An antibody Fv against a bacterial diguanylate cyclase

The binder covers a surface of the diguanylate cyclase built from helices, short strands and their connecting loops, where exposed hydrophobic side chains lie among acidic and basic ones. The structures and binding outcomes described here are all computational predictions, and none has been measured.

Target sequence: MEQSRRSGIPMTLLALDLDWFKSINDSLGHQAGDAALRGVADILRARIRRSDRAFRIGGEEFLTFLYGADAERGRQIAEDLRNAVASKPLVPGRPITVSIGVAAYSGDQNWEQWLNRCDQNLYGAKAAGRNAVVG

Starting Fv: VH: QVQLKESGPGLVAPSQSLSITCTVSGFDPEYRSINWVRQPPEKGLEWLGMINDEGFSFYNSALKSRLSITKDNSKSQVFLKMNSLQTDDTARYYCAMPKLGIIIRYWGQGTLVTVSA VL: NIMMTQSPSSLAVSAGEKVTMSCKSSQSVTDSFEGLNLLAWYQQKPGQSPKLLIYWASTRKSGVPDRFTGSGSGTDFTLTINSVQTEDLAVYYCHQTLSGSTFGGGTKLEIK

Predicted structure:
Amino acid sequence: MEQSRRSGIPMTLLALDLDWFKSINDSLGHQAGDAALRGVADILRARIRRSDRAFRIGGEEFLTFLYGADAERGRQIAEDLRNAVASKPLVPGRPITVSIGVAAYSGDQNWEQWLNRCDQNLYGAKAAGRNAVVG
Amino acid sequence: QVQLKESGPGLVAPSQSLSITCTVSGFDPEYRSINWVRQPPEKGLEWLGMINDEGFSFYNSALKSRLSITKDNSKSQVFLKMNSLQTDDTARYYCAMPKLGIIIRYWGQGTLVTVSA
Amino acid sequence: NIMMTQSPSSLAVSAGEKVTMSCKSSQSVTDSFEGLNLLAWYQQKPGQSPKLLIYWASTRKSGVPDRFTGSGSGTDFTLTINSVQTEDLAVYYCHQTLSGSTFGGGTKLEIK
């Protein structure tokens, strides 16, 4: 956040949550859920640059910092991630999808305002029917 | 504005069941998780369980056999039921909601439940 | 299940003094993906609901004074208050969410 404000380099935050993850564990077992998480993590690592950072912040939630991405680029990366997760057979016989909130750093007074906007967009993606990008 | 409000019986006899309702506003529980935490008088916080946005419930393993957490999304209500109460179940019972990156961001005021003959 | 042990259980200090309290977990609370510590600190003043102070072991919640500092990783975590104020009278709890959810037993801070 400080780095973007001082250099003018855009930054975008992605919040990702696996859709229906506990249902995967209940129907296919805990090992299938772990495979889904690992698969999403692998897709995420493959699709971000060395300057970007990704964190698992809960059992099924990921947070990703995109250094140098403006709002439009951030949305494109998020949509690419969503499509990649939806199209790959991460768990045999069970489609896996992800909901994503996107927030480009813009006018935020601190990182928690930025995070909160991203979180509200993730909430909106779930409310729109999941397997969606908002932001 | 996010708000959580617990409503419970106040006084319950031993061996009976406890039912507490958490009424939420400022968000839809269909898209958020709700946690239950209790605090006996002059003691620490104890996590009881949670119900996630998708309706799955998870419980503290020490208490699992006595707990049930359910919800009614249309009424914006989450319910805690605990069976076979004893006097050491006397506590203030809270419902709470996490936010992304913040494990428990919002707490209700809590409701005191006293288990006494 | 991950057990959380806080020490000391209580302490009393004068305003302006430095306070350090410990939280230890029975297993690492560091997530394996990128090493984030899923450990939070809460402050509970008398008669109030708990309030989040610090999450991810060292990140202060917005509005929390700079005198509160969280540190540590893995199984050993510390909350430090560099110059205690009278309004810091509270019980402080650590909380992990890597596996289930567990609070520590709390550290009660009193001001002489």
């Amino acid at each position: 956040m400080e780095q973007s404000r001082r250099s003018g380099i855009p930054m975008t935050l992605l919040a990702l949550d696996l859709d229906w993850f506990k249902s995967i564990n209940d129907s296919l077992g805990h090992q299938a859920g772990d495979a889904a998480l690992r698969g999403v993590a692998d897709i995420l690592r493959a699709r971000i640059r060395r300057s970007d950072r990704a964190f698992r912040i809960g059992g099924e939630e990921f947070l990703t910092f995109l250094y140098g991405a403006d709002a439009e680029r951030g949305r494109q990366i998020a949509e690419d991630l969503r499509n990649a997760v939806a199209s790959k057979p991460l768990v045999p016989g069970r489609p896996i999808t992800v909901s994503i909130g996107v927030a480009a750093y813009s006018g935020d007074q601190n990182w928690e305002q930025w995070l909160n906007r991203c979180d509200q967009n993730l909430y909106g993606a779930k409310a729109a029917g999941r397997n969606a990008v908002v932001g | 504005q996010v708000q959580l409000k617990e409503s419970g019986p106040g006084l319950v006899a031993p061996s009976q069941s406890l039912s507490i309702t958490c009424t939420v506003s400022g968000f839809d529980p269909e898209y958020r998780s709700i946690n239950w935490v209790r605090q006996p008088p002059e003691k620490g916080l104890e996590w009881l369980g949670m119900i996630n946005d998708e309706g799955f419930s998870f419980y503290n393993s020490a208490l699992k056999s006595r707990l049930s957490i359910t919800k009614d999304n249309s009424k914006s209500q989450v319910f805690l039921k605990m069976n076979s109460l004893q006097t050491d179940d006397t506590a203030r019972y809270y419902c709470a909601m996490p936010k992304l990156g913040i494990i428990i961001r919002y707490w209700g005021q809590g409701t005191l439940v006293t288990v006494s003959a | 299940n991950i057990m959380m042990t806080q020490s000391p259980s209580s302490l009393a200090v004068s305003a302006g003094e430095k306070v350090t309290m410990s939280c230890k977990s029975s297993q690492s609370v560091t997530d394996s993906f990128e090493g984030l510590n899923l450990l939070a600190w809460y402050q509970q003043k008398p008669g109030q609901s708990p309030k989040l102070l610090i999450y991810w072991a060292s990140t202060r919640k917005s509005g929390v004074p700079d005198r509160f500092t969280g540190s540590g990783s893995g199984t050993d975590f510390t909350l430090t208050i560099n110059s205690v104020q009278t309004e810091d009278l509270a019980v402080y709890y650590c909380h992990q969410t890597l596996s289930g959810s567990t609070f520590g037993g709390g550290t009660k801070l009193e001001i002489k």

Numbering runs sequentially along each chain. Residues marked HC or LC belong to the binder's heavy or light chain, and unmarked residues belong to the target. Each mutant is made from, and compared with, the parent, meaning the best design so far.

HC p.Tyr31Phe + HC p.Gly101Arg is predicted to destabilize the complex severely. In the parent, HC Tyr31 in CDR-H1 rests against Tyr123, Lys126 and Ala127, while HC Gly101 in CDR-H3 grazes Ile57. The mutant has no reliable docked model. Arginine may be too bulky for the glycine's place, though the two substitutions cannot be separated here.

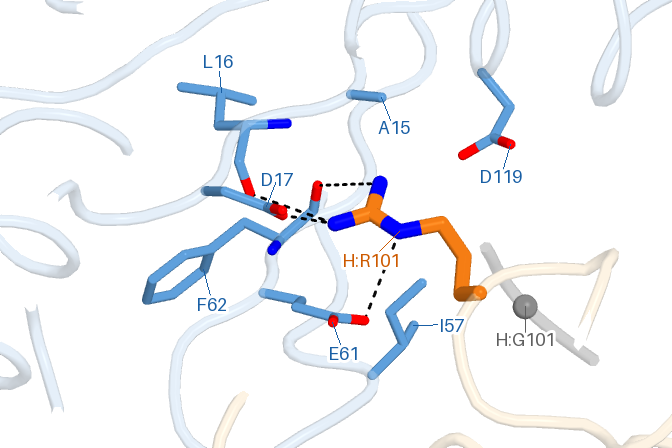
HC p.Gly101Arg near target Ile57, Glu61 and Asp119, with the old side chain gray, the new one orange and target residues blue. The close-ups each come from a single predicted structure, whose polar contacts are dashed; the text goes by what most predictions agree on, which may be fewer bonds.

HC p.Phe58Leu + HC p.Leu100Ser gives a large predicted loss, again without a credible binding mode. HC Phe58 in CDR-H2 lies against Lys22 in the parent, and HC Leu100 in CDR-H3 meets Ile57, Leu115 and Asp119. Both side chains shrink, and a small polar serine probably covers that partly hydrophobic patch poorly.

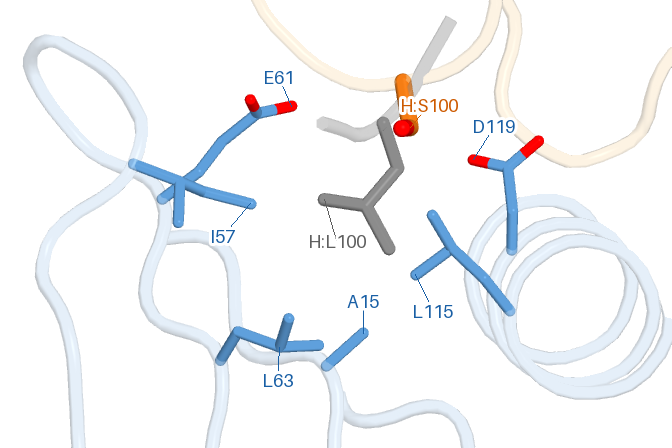
HC p.Leu100Ser, overlaid on the parent's pose, with target Ile57, Leu115 and Asp119.

HC p.Leu100Tyr leaves predicted binding about unchanged. The tyrosine keeps Leu115 and reaches Glu112 in place of Ile57 and Asp119, while neighboring HC Lys99 stops packing against Asp119. The site seems to accept a larger ring without rewarding it, and the parent stays.

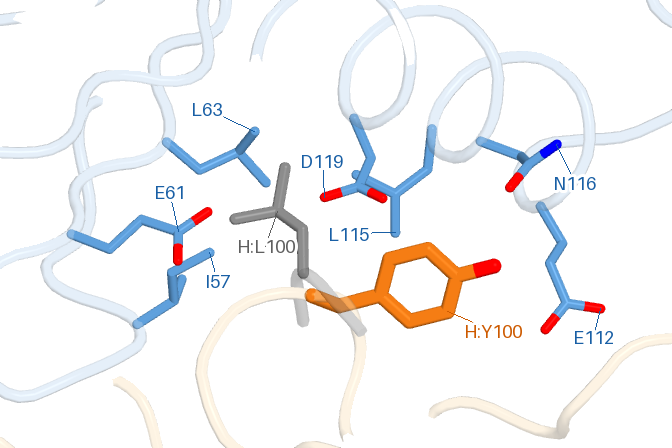
HC p.Leu100Tyr with target Ile57, Glu112, Leu115 and Asp119.

LC p.Glu34Val is predicted to bind more weakly. Valine at this CDR-L1 position touches Ala54 and Phe55 just as glutamate does, but it removes a negative charge near Arg45 and Arg56, which may matter. Farther away, LC Trp56 trades Trp111 for Leu115, LC Tyr55 loses its hydrogen bond to Trp111, and HC Lys99 its packing on Asp119.

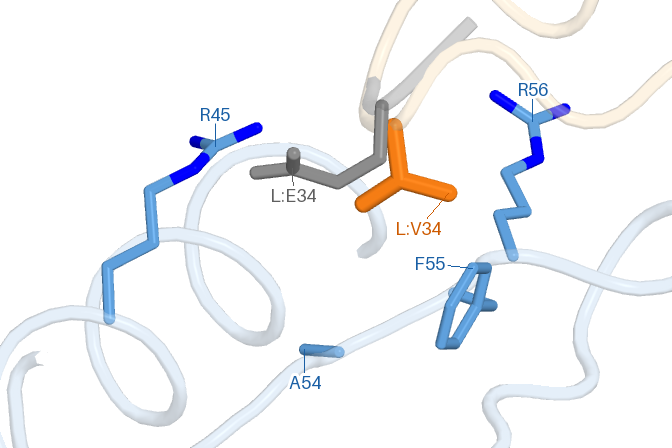
LC p.Glu34Val with target Arg45, Ala54, Phe55 and Arg56.

HC p.Asp28Ser + HC p.Asn52Gly is predicted to stabilize the complex and becomes the parent. HC Ser28 retains the hydrogen bond to Tyr123, which uses its backbone and so needs no particular side chain. In CDR-H2, glycine gives up the asparagine's faint contact with Lys22, and HC Glu54 gains a hydrogen bond to the Lys22 backbone, while HC Lys99 loses its packing on Asp119. The loop may settle more comfortably, but neither substitution can be credited alone.

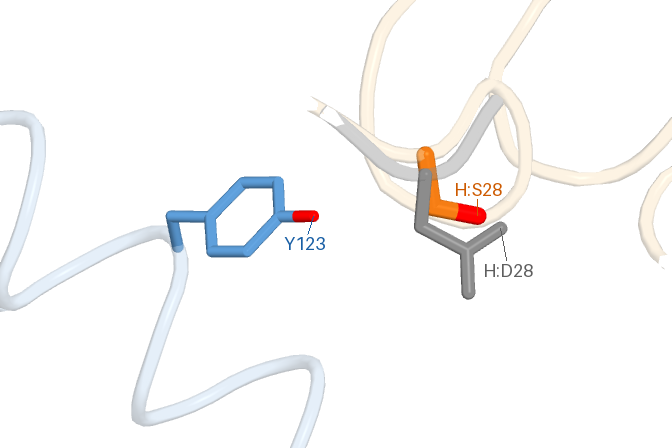
HC p.Asp28Ser beside target Tyr123.

For HC p.Glu30Tyr + HC p.Arg32His, the predicted effect is strongly negative, and no dependable complex emerges. The parent's HC Glu30 only brushes Arg130, but HC Arg32 forms a salt bridge with Asp119 and leans on Tyr123. Histidine is shorter and mostly uncharged, so losing that bridge is a plausible cause, although the added ring in the same loop could contribute.

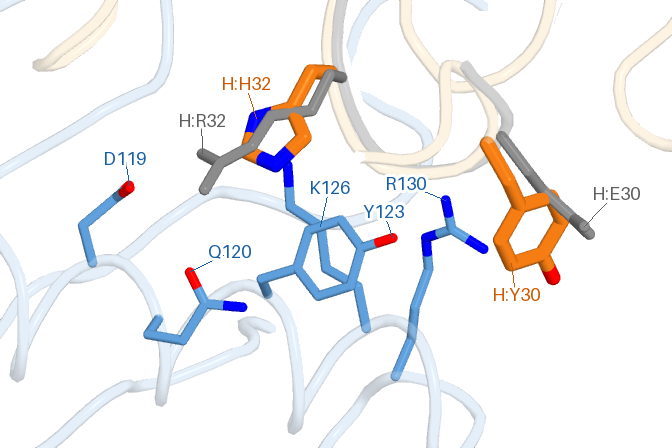
HC p.Glu30Tyr + HC p.Arg32His, overlaid on the parent's pose, with target Asp119, Tyr123 and Arg130.

HC p.Tyr31Phe + LC p.Leu36Ile brings a predicted loss. Phenylalanine keeps the tyrosine's contacts with Tyr123, Lys126 and Ala127. In CDR-L1, isoleucine holds Phe55 but no longer reaches Ile57, perhaps because it branches closer to the backbone, and LC Tyr55 loses its hydrogen bond to Glu112. Since this mutant still docks, the earlier collapse with HC Phe31 more likely involves its arginine partner.

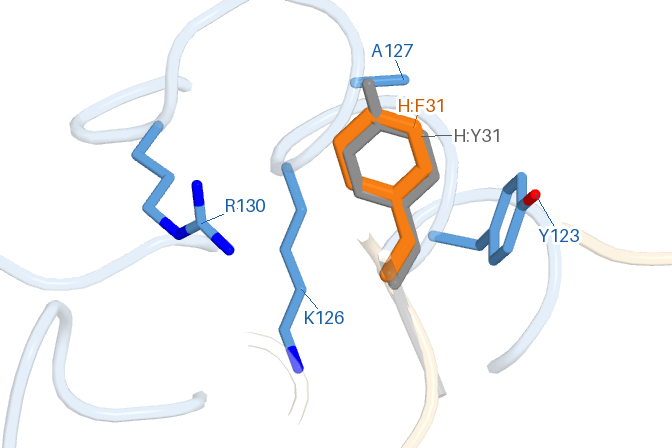
HC p.Tyr31Phe with target Tyr123, Lys126 and Ala127.

HC p.Pro98Thr + HC p.Ile102Pro is predicted to bind more tightly, and both substitutions are carried forward. Neither CDR-H3 position has a stable target contact beforehand. Afterward HC Thr98 still has none, HC Pro102 just skims Ile57, Gly58 and Glu61, and HC Glu54 loses its bond to the Lys22 backbone. These contacts do not explain the gain; relocating the proline may favor a loop shape that suits the target.

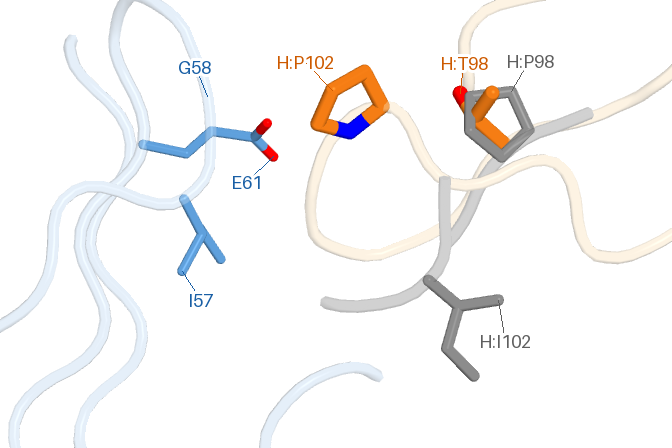
HC p.Pro98Thr + HC p.Ile102Pro, with the old binder overlaid on the new pose, near target Ile57, Gly58 and Glu61.

HC p.Gly52Asp yields a predicted gain and joins the parent. Where glycine makes no lasting contact, aspartate lightly touches Lys22. Elsewhere, LC Glu34 gains a salt bridge to Arg45 and HC Arg32 loses a hydrogen bond to Gln120. A negative charge near the lysine may help in a way the original neutral asparagine cannot, although no direct salt bridge appears here.

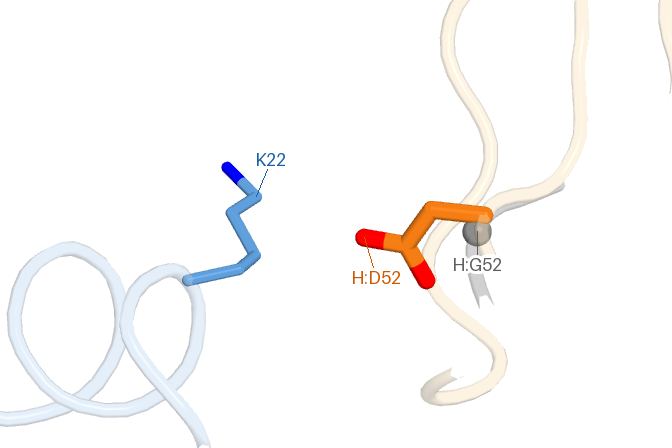
HC p.Gly52Asp beside target Lys22.

The predicted effect of HC p.Phe58Met + HC p.Leu100Tyr is neutral, so it is not adopted. Methionine takes over the packing on Lys22, and tyrosine matches leucine's contacts with Leu115 and Asp119. HC Asp52 now pairs with Lys22 and HC Arg32 regains Gln120, with no net benefit. Both positions appear to tolerate other sizable, largely nonpolar side chains.

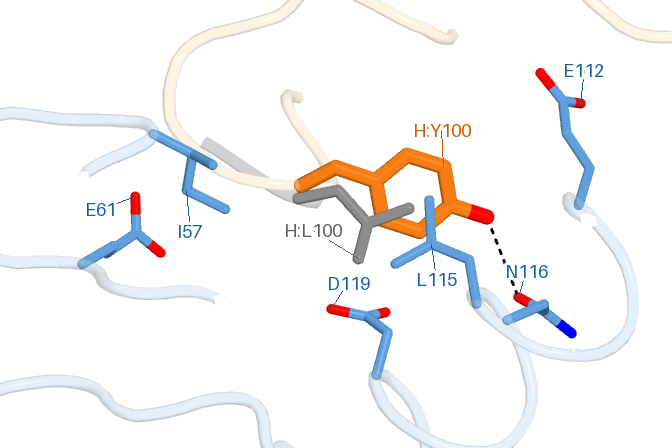
HC p.Leu100Tyr with target Leu115, Asn116 and Asp119.

HC p.Phe56Arg + LC p.Tyr55Asp is predicted to destabilize the complex. HC Phe56 in CDR-H2 spans Lys22, Ser23 and Asp26, whereas arginine keeps only Lys22, a like charge. The framework residue LC Tyr55 hydrogen bonds to Trp111 and Glu112, whereas aspartate, shorter and probably repelled by Glu112, makes no consistent contact. The salt bridge from HC Arg105 to Glu112 also disappears. Either lost ring could account for the result.

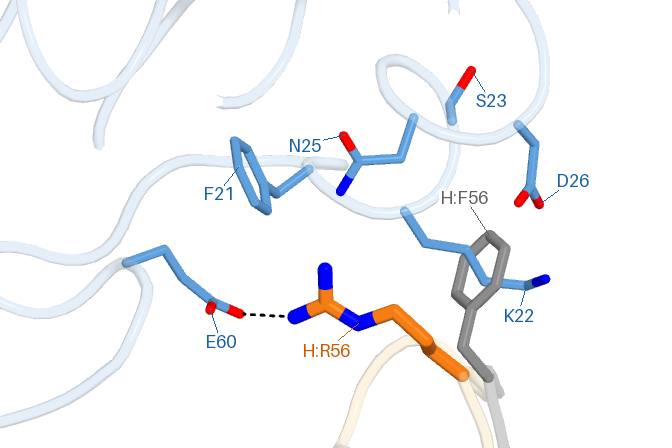
HC p.Phe56Arg with target Lys22, Ser23 and Asp26.

LC p.Asp31Trp + LC p.Leu36Gln is predicted to bind more weakly. Tryptophan spreads over Arg56 through Gly59 and hydrogen bonds to the Gly58 backbone, but sacrifices the aspartate's salt bridge to Arg56. Glutamine only grazes Arg56 and Ile57, where leucine sits firmly on Phe55 and Ile57. LC Ser32 and LC Glu34 also lose their polar links to Arg56 and Arg45, respectively. The wider coverage apparently cannot replace matched charge and hydrophobic fit.

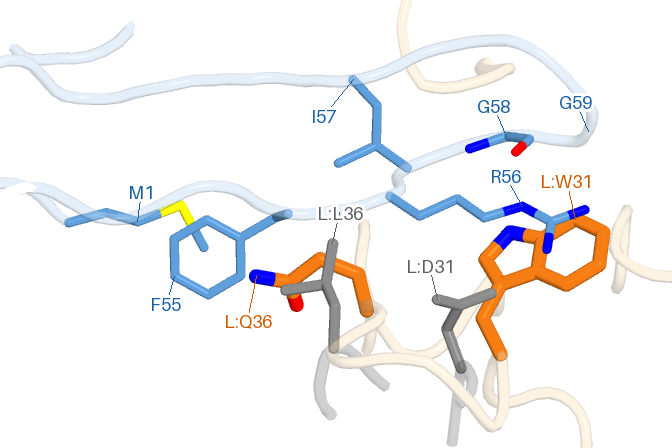
LC p.Asp31Trp + LC p.Leu36Gln with target Phe55, Arg56, Ile57 and Gly58.

With HC p.Phe56Leu + LC p.Asp31Gly, the predicted effect is negative. Leucine retains Lys22 but drops Ser23 and Asp26, and glycine abandons Arg56 altogether. The bridge from LC Glu34 to Arg45 goes too. This suggests again that the aromatic ring and the acid are useful, although neither is tested alone.

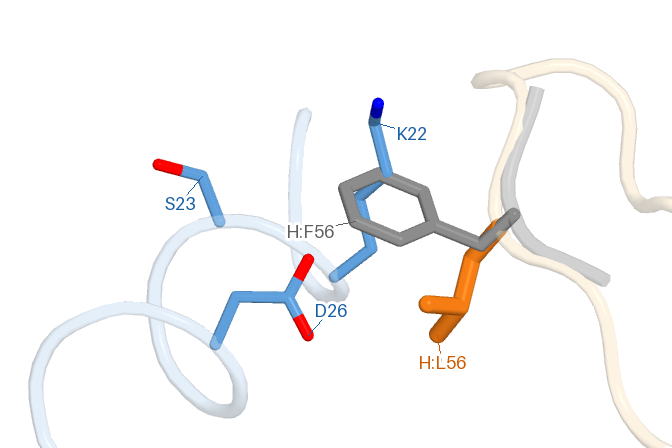
HC p.Phe56Leu with target Lys22, Ser23 and Asp26.

LC p.Leu36Met makes little predicted difference, and leucine is kept. Methionine preserves packing on both Phe55 and Ile57, which isoleucine and glutamine do not, so a hydrophobic side chain with enough reach seems sufficient. HC Leu100 picks up Ile57, while the salt bridges from HC Lys99 to Asp119 and LC Glu34 to Arg45 vanish without an evident net cost.

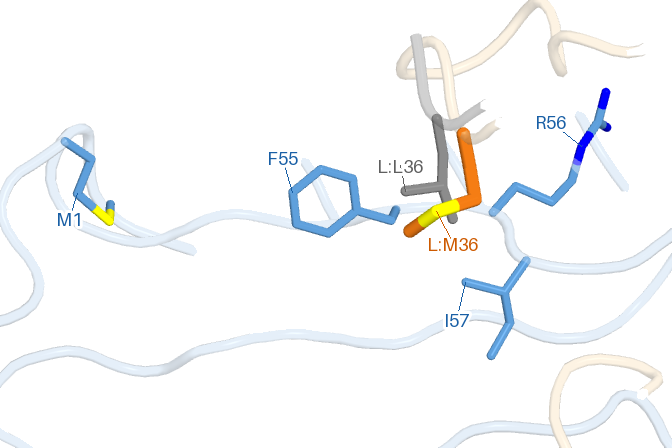
LC p.Leu36Met with target Phe55 and Ile57.

HC p.Tyr31Asn causes a large predicted loss on its own. Asparagine still touches Tyr123 and adds a hydrogen bond to it, but falls short of Lys126 and Ala127, and HC Glu30 loses its backbone hydrogen bond to Arg130. The likely lesson is that a new polar bond cannot stand in for a broad ring lying along this helix.

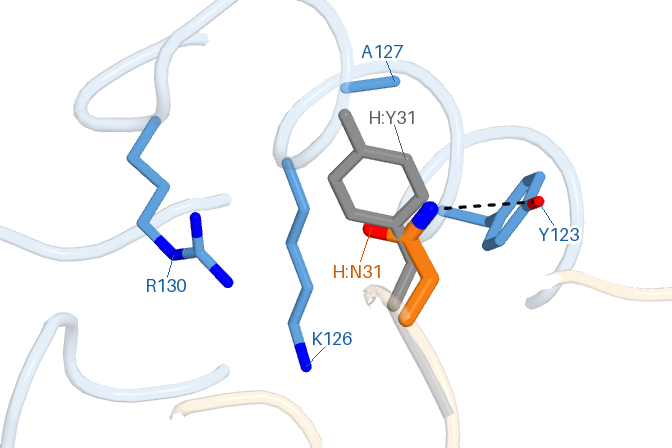
HC p.Tyr31Asn with target Tyr123, Lys126, Ala127 and Arg130.

HC p.Leu100Ile + LC p.Phe33Tyr is predicted to bind about as well as the parent, which is retained. Isoleucine adds Ala15 and Ile57 to leucine's contacts. LC Phe33 nestles among Ala41, Leu44, Arg45, Ala54, Phe55, Arg56 and Phe62; tyrosine keeps all but Leu44 and hydrogen bonds to the Ala41 backbone. The cost of burying its hydroxyl may offset that bond.

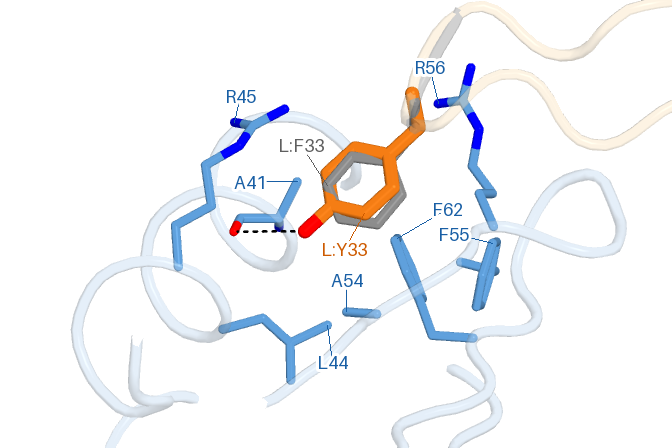
LC p.Phe33Tyr with target Ala41, Leu44, Arg45, Phe55 and Phe62.

The best design overall carries HC p.Asp28Ser + HC p.Asn52Asp + HC p.Pro98Thr + HC p.Ile102Pro, with the light chain unchanged. It is predicted to bind far more tightly than the starting Fv, with a confidently modelled interface.

Final Fv: VH: QVQLKESGPGLVAPSQSLSITCTVSGFSPEYRSINWVRQPPEKGLEWLGMIDDEGFSFYNSALKSRLSITKDNSKSQVFLKMNSLQTDDTARYYCAMTKLGPIIRYWGQGTLVTVSA VL: NIMMTQSPSSLAVSAGEKVTMSCKSSQSVTDSFEGLNLLAWYQQKPGQSPKLLIYWASTRKSGVPDRFTGSGSGTDFTLTINSVQTEDLAVYYCHQTLSGSTFGGGTKLEIK

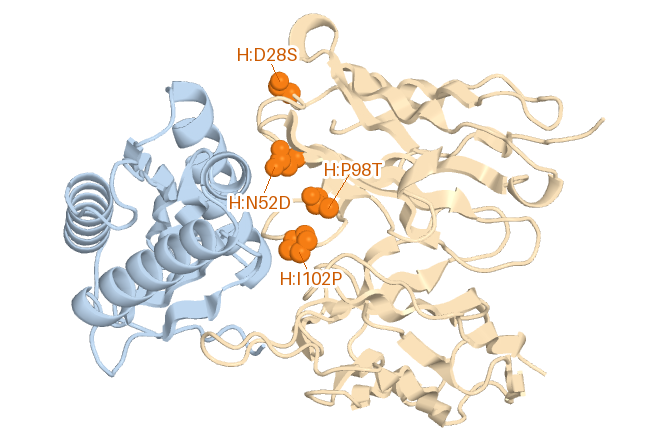
The whole final complex, with the target pale blue, the binder pale orange and side chains that differ from the start as orange spheres.

Against this target, the predictions favor an aromatic ring at HC 31 along Tyr123, Lys126 and Ala127, the clearest single requirement. They also favor rings at LC 33 in the pocket by Phe62, at HC 56 over Lys22 to Asp26, and at LC 55 beside Trp111 and Glu112. LC 36 suits leucine or methionine, and HC 100 accepts leucine, isoleucine or tyrosine. Charges are best matched, with HC Arg32 facing Asp119, LC Asp31 facing Arg56, LC Glu34 near Arg45 and HC Asp52 near Lys22.

The predicted gains come from positions with little side-chain contact, so the favored approach is to preserve the main contacts and adjust the loops around them. Avoid shrinking the aromatic anchors, putting polar residues on the hydrophobic patches, removing paired charges or adding bulk at HC Gly101, bearing in mind that much of this evidence comes from double substitutions.